Client: The target is Asparagine synthetase B, with this sequence: MKRLFALSALVLTMVFTTNATAQKFPGLDKSPADIASQPSSYKISKKNIRVVYSRPQLKGRLVKDLAPAGKVWRTGANEAAEITFYADTNFGGKKVTAGTYSLFSIPGDKQWTVILNKNLNQWGAYSYEEDADVVRVTGKVSKNKESLEAFSITFTDTDMVMGWGTTLVSVPYAVSM

The starting minibinder is: MIKEFTVVLFAGFGDDEYEVMEEALKVFKERYGLEDLTDADLDVSFKEAEDGVYLFFKVKVEV

Folding the sequences together gives this model.
Amino acid sequence: MKRLFALSALVLTMVFTTNATAQKFPGLDKSPADIASQPSSYKISKKNIRVVYSRPQLKGRLVKDLAPAGKVWRTGANEAAEITFYADTNFGGKKVTAGTYSLFSIPGDKQWTVILNKNLNQWGAYSYEEDADVVRVTGKVSKNKESLEAFSITFTDTDMVMGWGTTLVSVPYAVSM
Amino acid sequence: MIKEFTVVLFAGFGDDEYEVMEEALKVFKERYGLEDLTDADLDVSFKEAEDGVYLFFKVKVEV
């Protein structure tokens, strides 16, 4: 009597295939990281200043809603912007020793406060510590005739210029030597 | 009378905070019927977690 049990056990030996795990990578950021340099020309390889920052887009929103007045803002999205001076620099009328600093902003109507802070690798402005500020300088607000969809930083011969929407913020600089 | 509403969302490292804020605005609309909020209406605080941050979005509304 009854040999049917052996066949049932054979069905339970399902092969589990182990797949090699593919290397996982982050997706593209919706606010991609970018670099602004002084001098801004790609033909000049020796840079005096370099900013690494993330570039959020308006997507039908207003700058005042995304970077509210009176609140410390990371100067972009995600990680706070970081600025490197390869030589001592007069930045916004203040002497700044060569080095790397986090770049925070406090938006305002006619001017922004632009902040260099010694604490690096900040995500957002949530862990911002005022006691680590090196300098606070004034950025002068002006209007661009065109709306900039993506937050942008560039260097002219005389200023660091930040732009988003129709808002421009300019901080004068002079590199030593 | 002022009522305070709170939405708590998790933002993992590598998430875009502006997208998490848009989700918070949707939750305020769906859960509390607050339809005309913008990013500027949100008071934001955070608490660190192992793999990200908890974001606390708060709105005060005159009712």

Consultant: Every structure and outcome here is a computed prediction, not a laboratory measurement.

Client: Does D to N at binder position 16 improve complementarity with the target?

Consultant: No, predicted binding worsens, so the start remains the working design. The binder's loop residue D16 hydrogen bonds to target S31. Asparagine could do that too, yet the variant has no reliable pose, which suggests the negative charge matters.

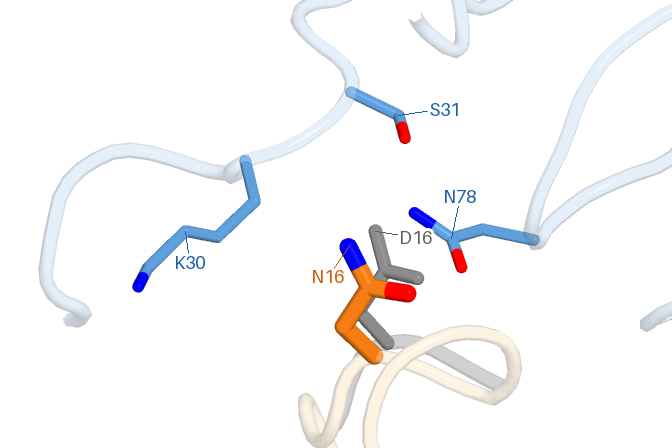
D to N at position 16, overlaid on the earlier pose near target K30, S31 and N78, with the old side chain gray, the new orange and target residues blue. Only one of the repeated predictions is pictured each time, with dashes for its possible hydrogen bonds; only those that persist from model to model count as bonds in the text.

Client: How would you classify D to I at position 15 with E to W at position 19?

Consultant: Affinity-reducing, by prediction. Binder D15 only grazes target N78 and W123, while E19, on the binder's first helix, forms a salt bridge with target K30. The variant cannot be placed confidently. Losing that bridge is a plausible cost, but neither substitution is isolated.

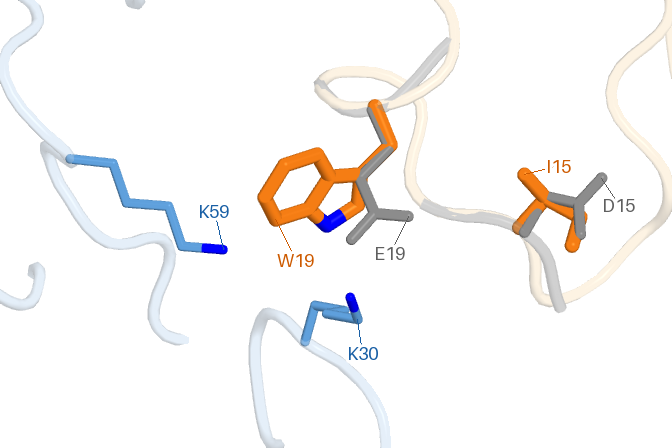
E to W at position 19 and D to I at position 15, overlaid on the earlier pose near target K30 and K59.

Client: Would D to N at position 15 with Y to F at position 18 make a stronger or weaker candidate?

Consultant: Weaker, the predictions suggest. Binder Y18 rests against target P56, L66 and A77, and hydrogen bonds to W73 and the L66 backbone. Phenylalanine keeps the ring but lacks the hydroxyl, which may explain the uncertain pose, though position 15 could contribute.

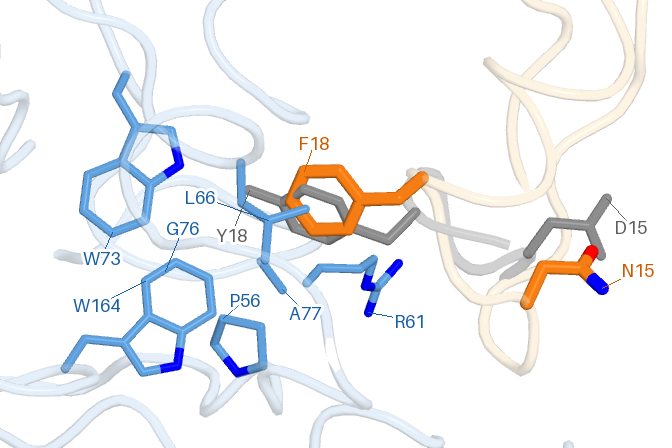
Y to F at position 18 and D to N at position 15, with target P56, L66, W73 and A77.

Client: Would D to E at position 16 with E to V at position 17 bind more weakly or strongly than the working design?

Consultant: More weakly, as modelled, with no dependable pose. The binder's helical E17 forms a salt bridge with target R74, lies against W123 and Y126, and hydrogen bonds to Y126. Valine cannot supply those polar interactions, and lengthening binder D16 may also disturb its bond to target S31.

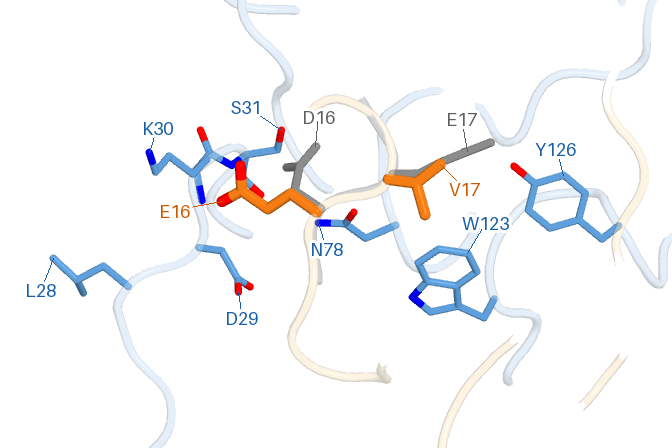
E to V at position 17 and D to E at position 16, overlaid on the earlier pose near target S31, W123 and Y126.

Client: Is binding better or worse after G to N at position 14?

Consultant: Better, by prediction, and this becomes the working design. The loop glycine hardly reaches target D29. Asparagine packs against it, hydrogen bonds to the target's G27 backbone and pairs backbone to backbone with K30, probably anchoring the loop. Binder D16 trades its bond to target S31 for salt bridges with K59 and R61. Binder E17 gains a hydrogen bond to target W123 but stops packing against Y126, and binder Y18 loses its bond to target L66.

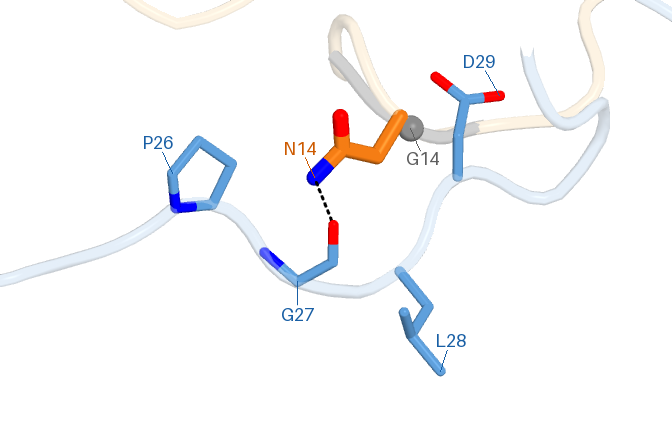
G to N at position 14, with the old binder overlaid on the new pose near target P26, G27, L28 and D29.

Client: Does L to T at position 55 improve the fit?

Consultant: No, predicted binding worsens sharply, and no pose is trustworthy. L55, on the binder's third strand, sits against target Y126. Threonine is shorter and more polar, so it probably covers that ring poorly.

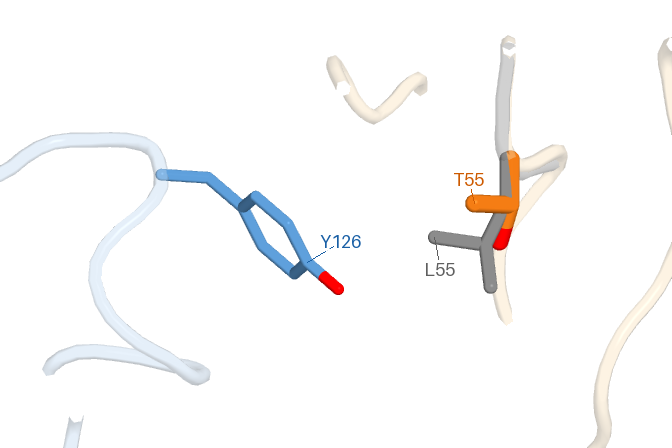
L to T at position 55, overlaid on the earlier pose beside target Y126.

Client: How do you classify D to N at position 15 with L to K at position 42?

Consultant: Strongly affinity-reducing, as computed. In the binder's loops, D15 brushes target K30 and N78, and the L42 backbone hydrogen bonds to target K71. The variant's placement is uncertain. Removing an acid and adding a base near target lysines may be unfavorable, but the effects cannot be separated.

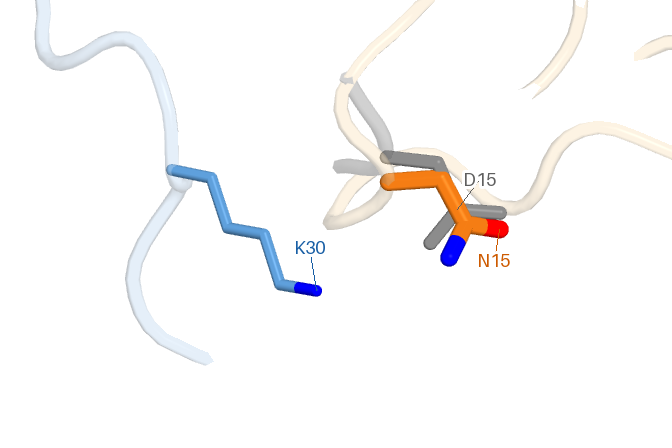
D to N at position 15, beside target K30.

Client: Is F to L at position 13 with E to H at position 17 a stronger or weaker candidate?

Consultant: Much weaker, by prediction, with no settled pose. The binder's loop residue F13 leans on target W123, while binder E17 pairs with target R74 and hydrogen bonds to W123 and Y126. Histidine lacks the negative charge and leucine the aromatic ring, so both could hurt.

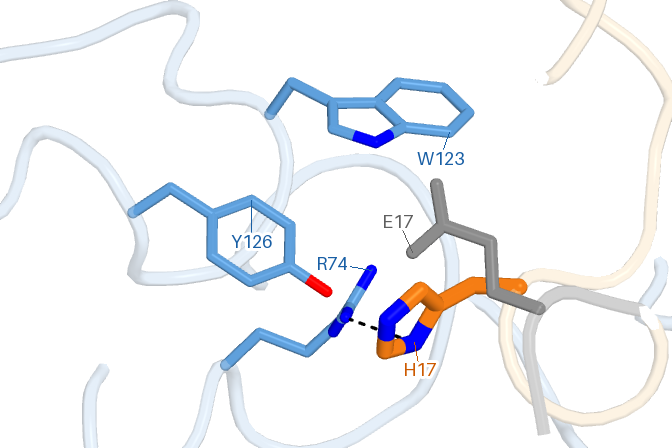
E to H at position 17, with target R74, W123 and Y126.

Client: Would F to L at position 13 alone bind more weakly or strongly?

Consultant: More weakly, as modelled. Leucine leaves target W123 and only skims D29. Binder N14 loses its backbone bond to target K30, and binder D16 loses target K59 while regaining S31. The ring seems to position this loop. The milder drop suggests histidine adds harm in the previous variant.

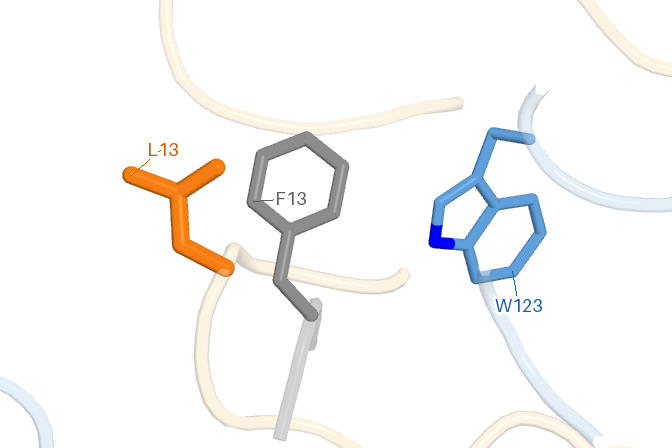
F to L at position 13, beside target W123.

Client: Is binding better or worse after D to R at position 15 with A to R at position 40?

Consultant: Far worse, the predictions say, and the pose is unresolved. Binder D15 lies near target K30, and the backbone of binder loop residue A40 hydrogen bonds to target K71. Either arginine could be repelled by those lysines or crowd the interface.

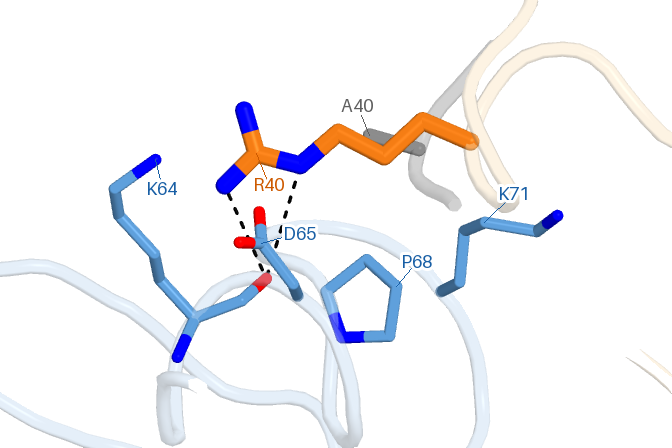
A to R at position 40, with target K64, D65, P68 and K71.

Client: Does E to W at position 22 improve complementarity?

Consultant: No, computed binding falls steeply. The binder's helical E22 lies against target R61, whereas the variant finds no convincing pose. A bulky, neutral indole apparently suits that spot less than an acid does.

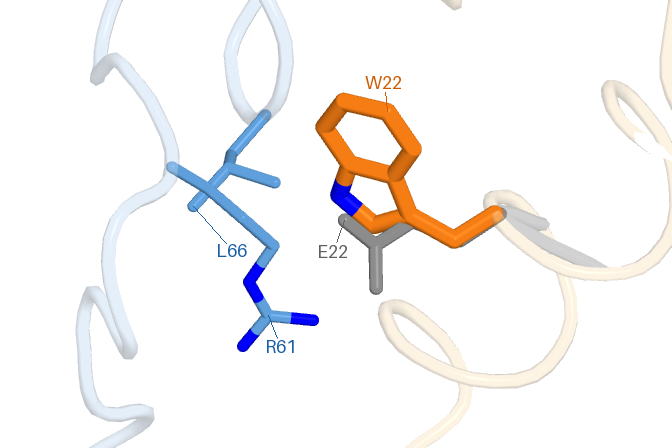
E to W at position 22, overlaid on the earlier pose near target R61 and L66.

Client: Is N to D at position 14 affinity-enhancing, affinity-reducing or neutral?

Consultant: Affinity-reducing, by prediction. Aspartate loses the bonds to target G27 and K30 and merely grazes P26 and D29, while binder D16 loses its salt bridges. Aspartate lacks the amide's hydrogen bond donor and may be repelled by target D29.

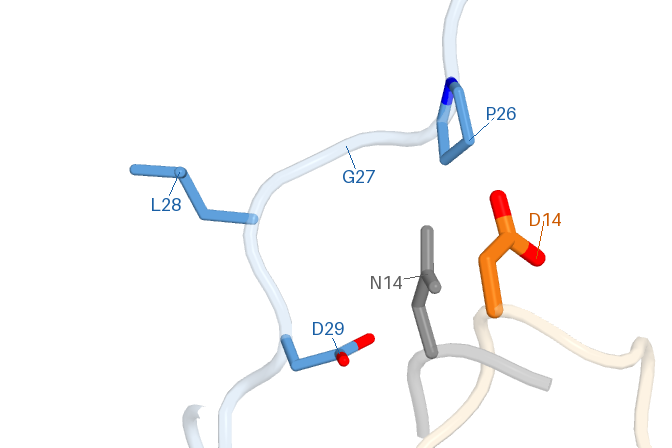
N to D at position 14, with target P26, G27, L28 and D29.

Client: Would E to F at position 22 be a stronger or weaker candidate?

Consultant: Weaker, as computed. Phenylalanine gives up target R61 without finding a lasting partner, and binder F46 loses contact with target W123. As with tryptophan, a ring seems a poor replacement for the acid.

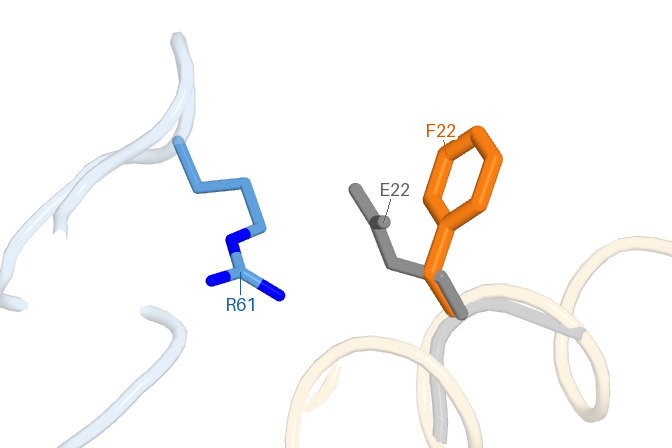
E to F at position 22, beside target R61.

Client: Would E to L at position 17 with F to W at position 46 bind more weakly or strongly?

Consultant: More weakly, by prediction. Leucine nestles against target R74, N78, W123 and Y126 but cannot form the salt bridge. On the binder's second strand, tryptophan keeps target Y126 and exchanges W123 for S127. Binder N14 also loses its hold. Packing apparently fails to replace the polar contacts, though neither substitution is isolated.

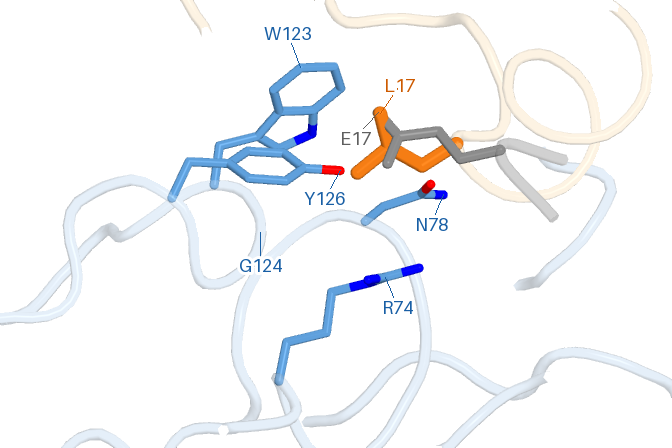
E to L at position 17, with target R74, N78, W123 and Y126.

Client: Is binding better or worse after E to D at position 22?

Consultant: Better, as modelled, so it joins the working design. Glutamate simply rests against target R61, while aspartate forms a salt bridge with it. The shorter chain probably places the charge better, outweighing lost packing at binder N14 and F46.

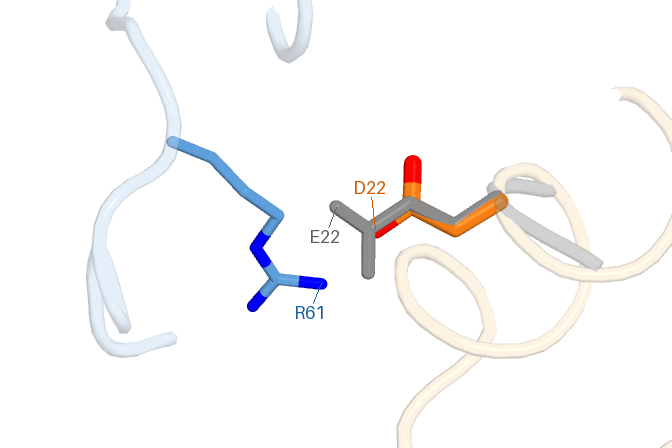
E to D at position 22, beside target R61.

Client: Does D to Q at position 39 with F to M at position 46 improve the fit?

Consultant: Yes, predicted binding improves, and both carry forward. The binder's loop residue D39 sits against target D65, whereas glutamine only brushes D65, L66 and K71. Methionine keeps phenylalanine's contact with target Y126. Relief of repulsion between acids or more adaptable packing could help, but the contacts do not settle it.

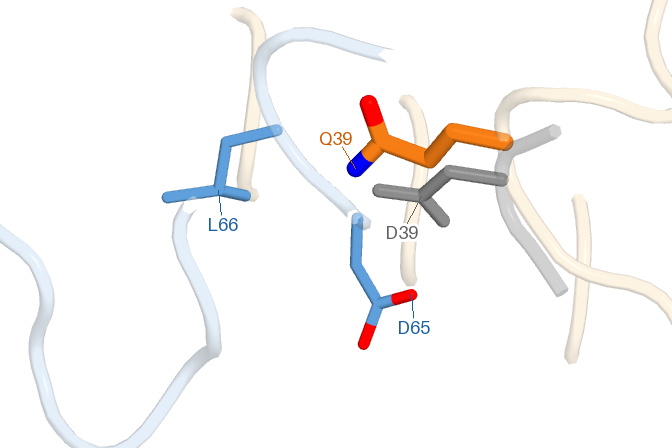
D to Q at position 39, with target D65 and L66.

Client: How would you classify E to D at position 19 with L to I at position 25?

Consultant: Affinity-enhancing, by prediction, and both helix substitutions enter the working design. Binder E19 forms a salt bridge with target K59, and aspartate engages R61 as well. Position 25 has no stable target contact before or after. The added bridge is a plausible cause, though an indirect effect of isoleucine remains possible.

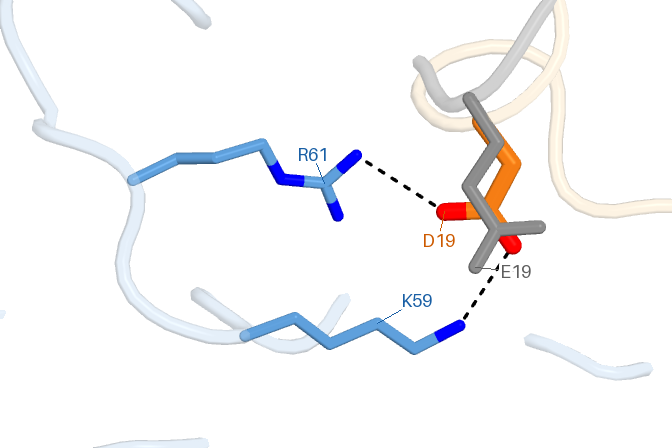
E to D at position 19, with target K59 and R61.

Client: Is F to P at position 13 with D to N at position 36 a stronger or weaker candidate?

Consultant: Much weaker, as computed. Proline scarcely reaches target W123, where phenylalanine packs, and binder loop position 36 has no steady contact either way. Binder D16 loses its salt bridges, and binder L55 leaves target Y126. Proline may distort the loop, though its effect is not isolated.

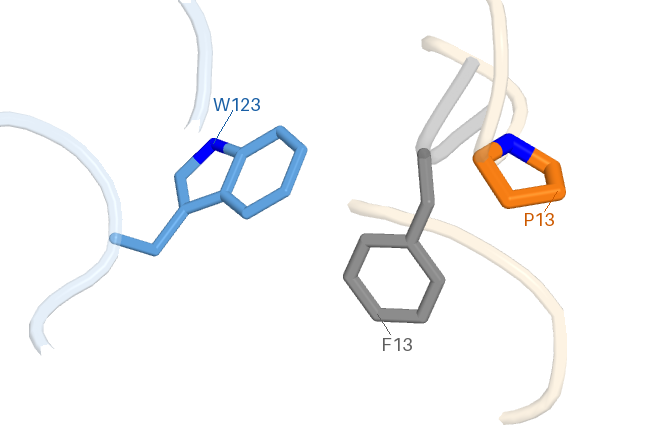
F to P at position 13, beside target W123.

Client: Which design is best overall?

Consultant: The working design with N14, D19, D22, I25, Q39 and M46, which has a confident modelled interface and is predicted to bind far better than the start: MIKEFTVVLFAGFNDDEYDVMDEAIKVFKERYGLEDLTQADLDVSMKEAEDGVYLFFKVKVEV

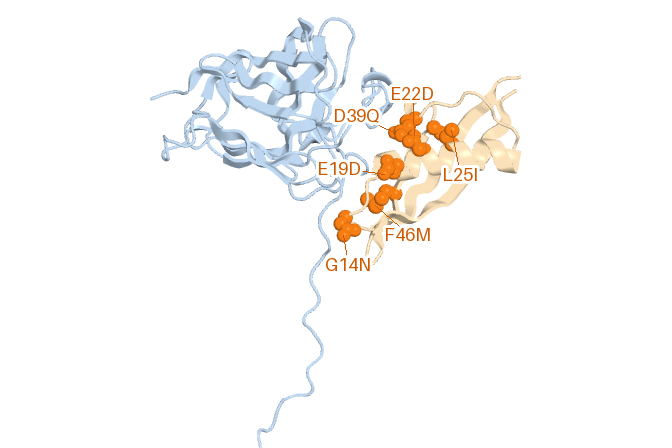
The final complex, with the target pale blue, the binder pale orange and side chains that differ from the start as orange spheres.

Client: What does this target want from a binder?

Consultant: The predictions favor aspartates at binder positions 16, 19 and 22, facing the target's K59 and R61 patch, and glutamate at 17 for target R74, W123 and Y126. They favor phenylalanine at 13 against target W123, a neutral amide at 14 for the target backbone, and tyrosine at 18 for both packing and hydrogen bonding. Hydrophobic side chains at binder positions 44, 46 and 55 cover target Y126, while the backbone at 40 and 42 meets target K71. They disfavor replacing the key acids with neutral or aromatic residues, shrinking binder F13 or L55, and adding positive charge near the target's lysines, although several of these lessons rest on paired substitutions.